Interviewer: What is the starting design, and how does it sit? The target is a DUF910 family protein from Bacillales: MINFYDLQQFLKSFGIIIYMKDRKHTLSMVEYEVRELRRLELISKEDFIRAIAIIKHEVNHELSKG

The binder is an antibody Fv: VH: QVQLVQSGAEVKKPGASVKVSCKASGYTFLYYLMHWVRQAPGQGLEWMGRIGMDRGIIKYAPRLQDRVTMTRDTSTSTVYMELSSLRSEDTAVYYCARDDLLGTPLYWGQGTTVTVSS VL: DVVMTQSPLSLPVTLGQPASISCKSSQSLLSSNGDTYLHWFQQRPGQSPRRLIYKVSNRDSGVPDRFSGSGSGTDFTLKISRVEAEDVGVYYCMQGVQSLLTFGQGTRLEIK

Here is the predicted structure of the unmutated complex.
């Protein structure tokens, strides 16, 4: 898992599909779902760390647009 | 509509094993966790564990982890709970329950009575 | 393990009167997401359990508004504003703050 597309496919494997017009709200919901999967121990600590890193990268990219 | 239909009542001797089935319908089987909860006669609810359907990721209650096995068959939308080395205190009603995407039971099966007696 | 302690364990109530059930946890049920994972279940005689309230105060679909939940941290309360005959049964709190779930002992509600 190396980019946001990979993260979306990873979440889709749990039946989690997040589609919204607003990118910032989408990233917030993706982070919420990733943290829920970790809380329930449905993903490894490694996958959690990678997912959070991807989300933080995307959030920083959105902030630079603006 | 969500339906969970469990296998019938079982009578077992101490030391035996029991395998209870839970057939699911009315929803996307792969998306939800299945919990198992038991209730001894006149007693409260005891969570036994849960299994995720797509990846088969399991969490067992620590008290039972040495004796419980949970499996699923995605082709038949069926979840199984097997309890080994049965004791009289394992006499209970066993429920399967589908989660609510928050990791907590929401839709419950009808229950399966397991009686362990000499 | 998070230990869940209910009081009272037996609750006789006159029809139409309020009822209150306490649930205390051995540790906080507040998650890093800001949600508190405390839930309430009802089991009527001879039936499977039914969830009433999730995350402290949210009623599930079809649950009458005479049921309400409150609390935070480690102290929680289920209230029935006016007890009806159909409310007879055992009530359980349950925590799901982590992947390991635990129930309280149950509170048996009976009509006097």

Designer: Its heavy chain (HC) lies against target residues S13 to G15 and R39 to L42. Its light chain (LC) covers the helix bearing Y32, R35, E36 and R39 and reaches E41. Binder residues carry HC or LC, unprefixed residues are the target's, and numbering is sequential along each chain. Every structure and effect here comes from a computer model's assessment of the interface, not from measurement.

Interviewer: What does round one do with LC S32→E + LC S99→A?

Designer: LC S32 has no steady contact, while LC S99 rests against target L40 and hydrogen-bonds to E41. Predicted affinity increases, and this becomes the parent, the design that further substitutions build on. LC E32 forms a salt bridge with R35, and LC A99 makes a backbone hydrogen bond with R39 while staying against L40 and E41. Either substitution could be responsible.

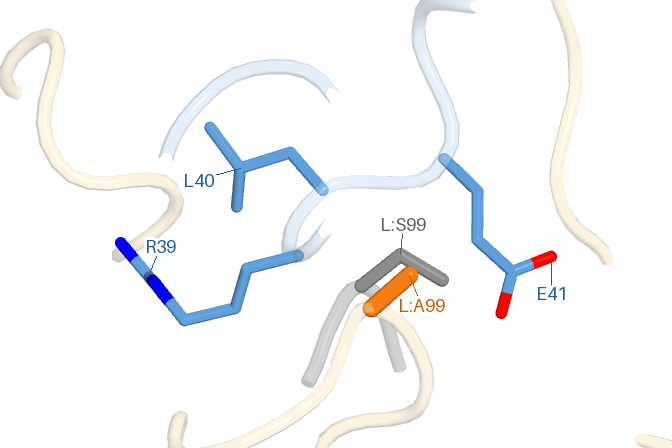
LC S99→A, with the old side chain gray, the new one orange, and target R39, L40 and E41 blue. The close-ups each come from a single predicted structure, whose polar contacts are dashed; the description keeps to bonds found in a majority of the models.

Interviewer: And HC L33→Y + HC R55→K?

Designer: HC L33 touches target L42, and HC R55 hydrogen-bonds to S13 and leans on F14. Predicted affinity is about unchanged, so the parent stays. Both new residues keep the same partners, which may explain the tolerance.

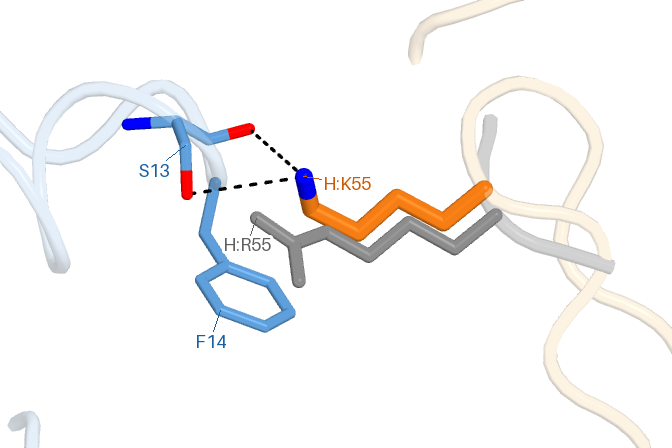
HC R55→K beside target S13 and F14.

Interviewer: What about HC R55→K alone?

Designer: Replacing just the arginine at target S13 and F14 leaves predicted binding much the same, and the parent stands. Lysine touches both and hydrogen-bonds to the S13 backbone, so one long, positive side chain apparently serves as well as the other.

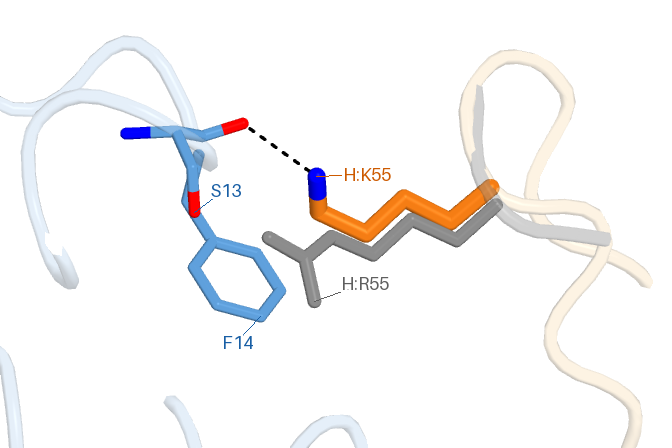
HC R55→K with target S13 and F14.

Interviewer: How does LC N33→Y + LC G96→W fare?

Designer: LC N33 sits against target Y32 and R35 and hydrogen-bonds to E36, while the LC G96 backbone bonds to R39. The variant is predicted to bind far worse and is dropped. It has no reliable placement, so crowding by two large rings is only an inference.

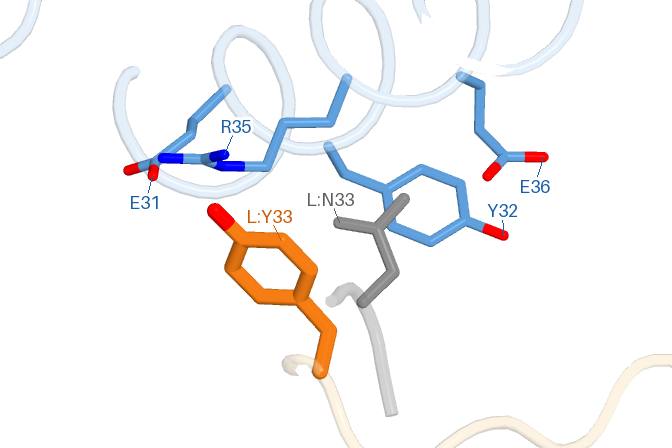
LC N33→Y laid onto the parent's pose, near target Y32, R35 and E36.

Interviewer: What happens with HC R55→K + LC N33→D?

Designer: The arginine contacts target S13 and F14, and the asparagine bonds to E36. Predicted affinity decreases sharply, leaving no trustworthy structure. Since the lysine alone is neutral, aspartate is the likely cause: it loses the amide's hydrogen-bond donor and puts a negative charge beside E36.

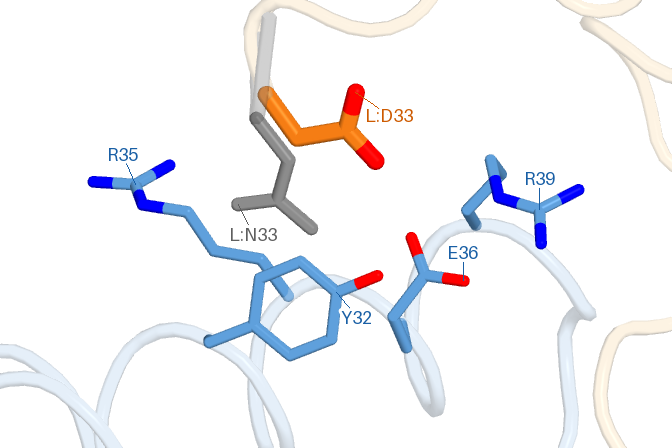
LC N33→D laid onto the parent's pose, near target Y32, R35, E36 and R39.

Interviewer: And HC L33→Y + HC G103→M?

Designer: HC L33 meets target L42, and HC G103 only grazes L40. The pair is predicted to destabilize the complex greatly, and its arrangement is uncertain. The tyrosine is tolerated in round two, which points to methionine, perhaps because the loop needs glycine's small size or flexibility.

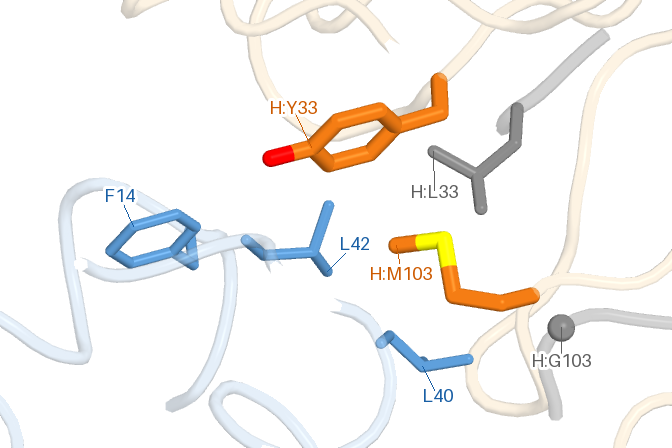
HC L33→Y + HC G103→M with target F14, L40 and L42.

Interviewer: What comes of HC R50→Y + LC G96→K?

Designer: HC R50 hydrogen-bonds to the target's L40 backbone, and LC G96 to R39. Predicted affinity decreases steeply, with no dependable contacts to inspect. Tyrosine may miss arginine's bond, or lysine may crowd and repel R39.

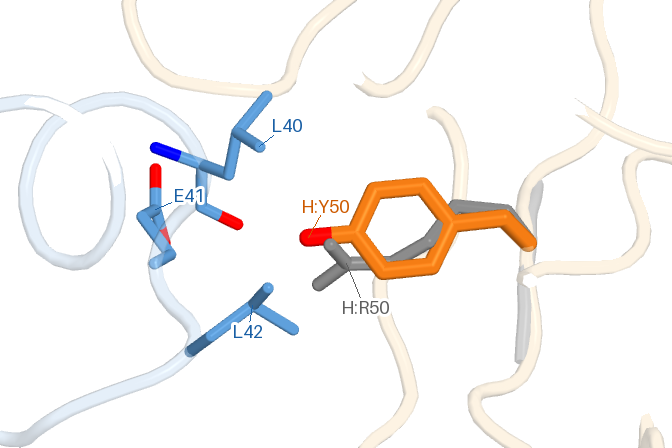
HC R50→Y laid onto the parent's pose, near target L40, E41 and L42.

Interviewer: How about HC K59→Y + LC Q98→M?

Designer: HC K59 forms a salt bridge with target E41, whereas LC Q98 hardly reaches R39. This design is predicted to bind much worse and cannot be placed with confidence. Losing the charge pair is a plausible reason, though neither substitution is isolated.

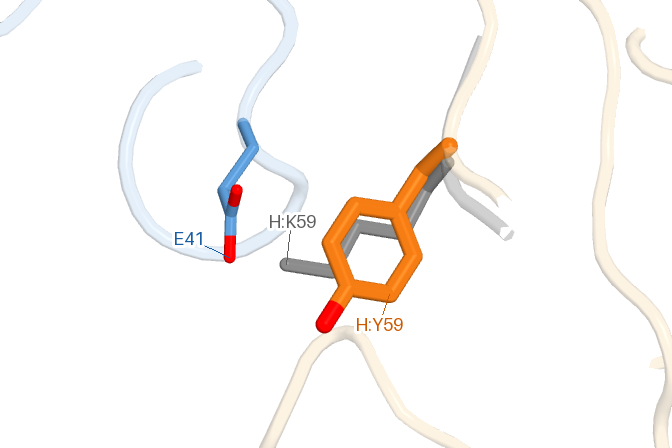
HC K59→Y laid onto the parent's pose, near target E41.

Interviewer: What does HC L102→Q do?

Designer: The leucine hydrogen-bonds to target R39 through its backbone. Glutamine is predicted to stabilize the complex and joins the parent. It keeps that bond and adds one to Y32, suggesting that a polar side chain suits this polar face of the helix.

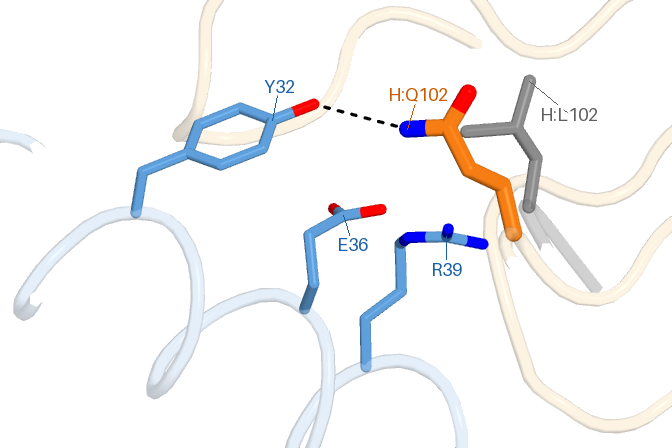
HC L102→Q with target Y32, E36 and R39.

Interviewer: And HC R50→F + HC R55→S?

Designer: These arginines bond to the target's L40 backbone and S13, respectively. A large decrease in predicted affinity follows, with no settled pose. Phenylalanine's side chain cannot donate a hydrogen bond, and serine may be too short to reach F14, so both could contribute.

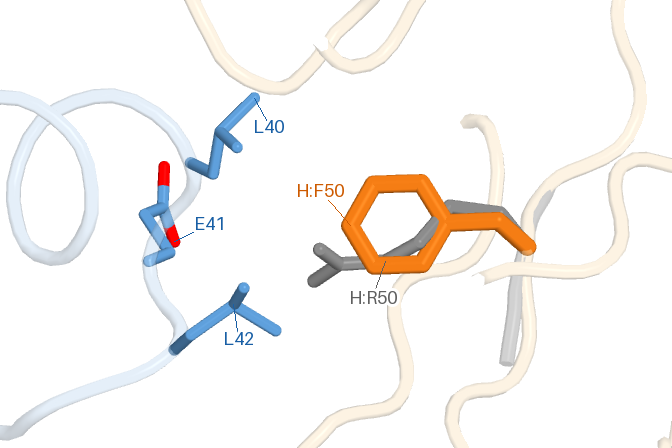
HC R50→F laid onto the parent's pose, near target L40, E41 and L42.

Interviewer: What about HC R50→M + LC N33→F?

Designer: HC R50 holds the target's L40 backbone, and LC N33 now bonds to both E36 and the Y32 backbone. The variant is predicted to bind far worse, so the parent stays. Its geometry is unreliable, but replacing two hydrogen-bond donors with nonpolar groups probably costs those bonds.

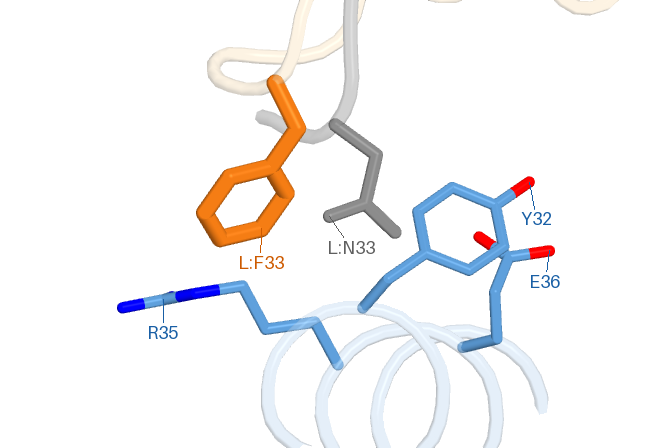
LC N33→F laid onto the parent's pose, near target Y32, R35 and E36.

Interviewer: How does HC G52→L + HC R55→K fare?

Designer: The glycine has no steady partner, and the arginine contacts target S13 and F14. Predicted affinity increases, and both substitutions are carried forward. HC L52 nestles against F14 and L42, HC K55 keeps a bond to S13, and HC Y31 gains contact with F14 and G15. Lysine alone is neutral in an earlier parent, so the gain probably comes from leucine bridging two hydrophobic residues.

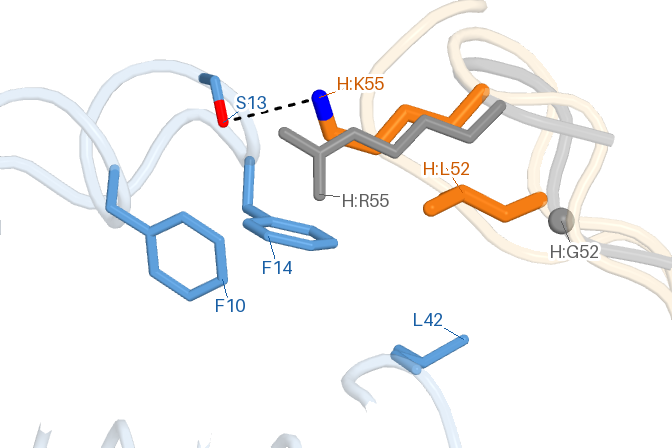
HC G52→L + HC R55→K with target F10, S13, F14 and L42.

Interviewer: What follows from HC I57→L + LC Y37→K?

Designer: HC I57 touches target L42, while LC Y37 lies against R39 and hydrogen-bonds to it and E36. Together the substitutions are predicted to destabilize the complex severely, and no credible pose emerges. Lysine near the positive R39 seems the harsher change, but leucine's different branching could also matter.

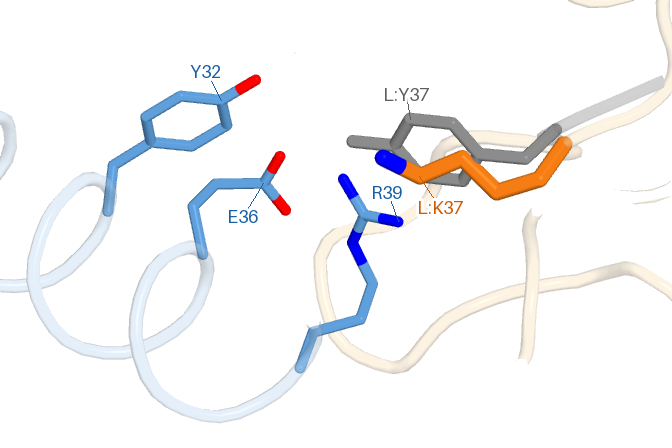
LC Y37→K laid onto the parent's pose, near target Y32, E36 and R39.

Interviewer: And HC M53→P + HC D54→V?

Designer: HC M53 makes no lasting contact, and HC D54 just brushes target S13. The design is predicted to bind better and becomes the parent. Neither new residue adds a contact. Elsewhere, the LC V97 backbone gains a bond to R39, while HC Q102 and LC D35 lose theirs to Y32. The contacts do not clearly explain the gain, though proline might steady the loop.

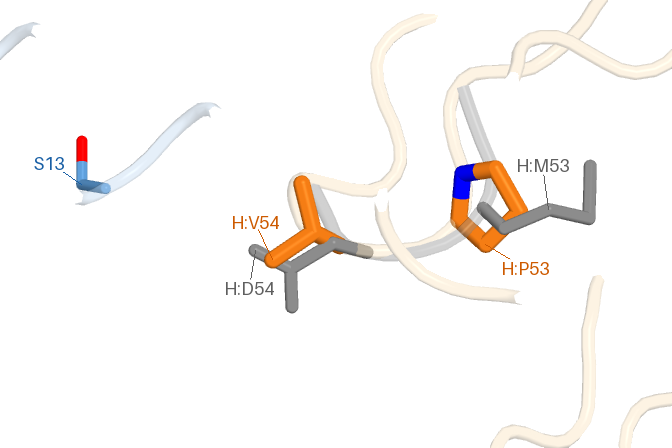
HC M53→P + HC D54→V with target S13.

Interviewer: What happens with HC Q102→E + LC E32→Q?

Designer: HC Q102 bonds to target R39 through its backbone, and LC E32 pairs with R35. Predicted affinity holds roughly level, so the parent remains. The backbone bond survives and the salt bridge goes, suggesting that the bridge is dispensable, unless the new glutamate compensates.

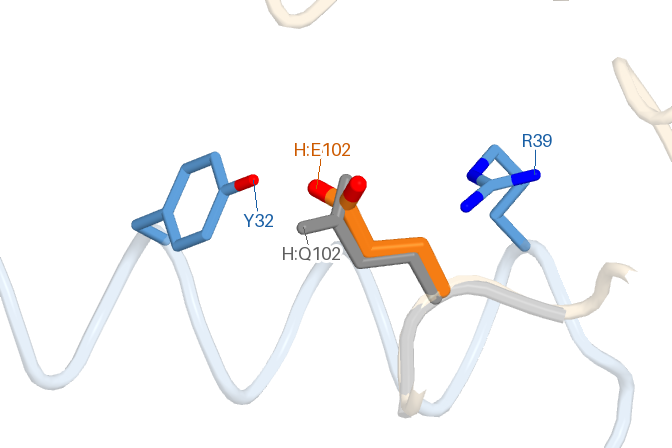
HC Q102→E with target Y32 and R39.

Interviewer: How about HC Y31→L + LC G96→Y?

Designer: HC Y31 covers target F14 and G15, and LC G96 bonds to R39. Predicted affinity decreases greatly, and the pair is dropped. HC L31 retains only G15, while LC Y96 keeps the backbone bond and touches L40. The two bonds to Y32 return, but LC V97 loses its bond to R39 and HC K59 its packing against E41. Lost F14 contact or a loop displaced by the new ring could be responsible.

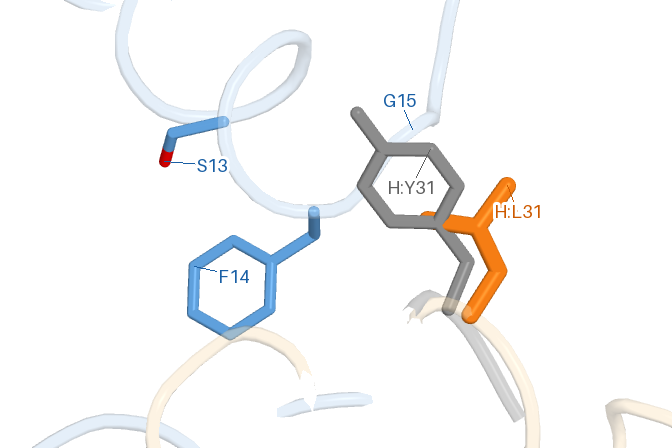
HC Y31→L with target S13, F14 and G15.

Interviewer: Which design is best overall?

Designer: The one with HC G52→L + HC M53→P + HC D54→V + HC R55→K + HC L102→Q + LC S32→E + LC S99→A, which is predicted to bind far better than the start and has a confidently modelled interface: VH: QVQLVQSGAEVKKPGASVKVSCKASGYTFLYYLMHWVRQAPGQGLEWMGRILPVKGIIKYAPRLQDRVTMTRDTSTSTVYMELSSLRSEDTAVYYCARDDLQGTPLYWGQGTTVTVSS VL: DVVMTQSPLSLPVTLGQPASISCKSSQSLLSENGDTYLHWFQQRPGQSPRRLIYKVSNRDSGVPDRFSGSGSGTDFTLKISRVEAEDVGVYYCMQGVQALLTFGQGTRLEIK

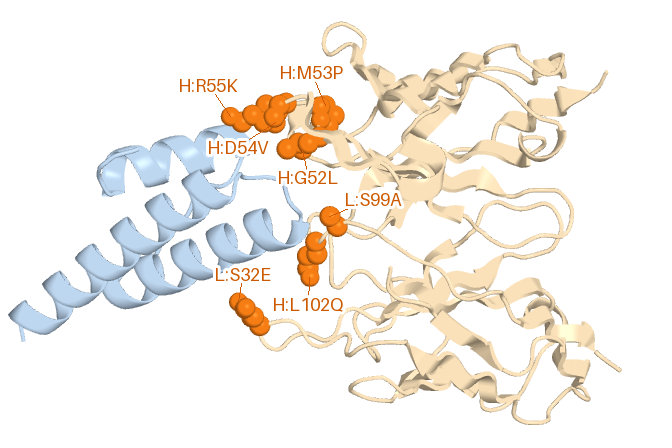
The final complex, with the target pale blue, the binder pale orange and side chains that differ from the start as orange spheres.

Interviewer: What does this target want from a binder?

Designer: The predictions favor hydrophobic cover for target F14 and L42, supplied by HC Y31, HC L52 and HC I57, with lysine or arginine at HC 55 reaching S13. Proline and valine at HC 53 and HC 54 are favored as a pair.

Elsewhere they favor polar partners: HC R50 for the L40 backbone, HC K59 for E41, LC N33 and LC Y37 for E36, and a polar side chain at HC 102. Target R39 is a hub, held by LC Y37 and the backbones of HC Q102, LC G96 and LC V97, with the small LC A99 against neighboring L40 and E41.

They disfavor bulk at LC G96 or HC G103, an acid or a ring at LC 33, lysine near R39, and losing HC R50 or HC K59. Most of those warnings rest on paired substitutions, so each position's share remains uncertain.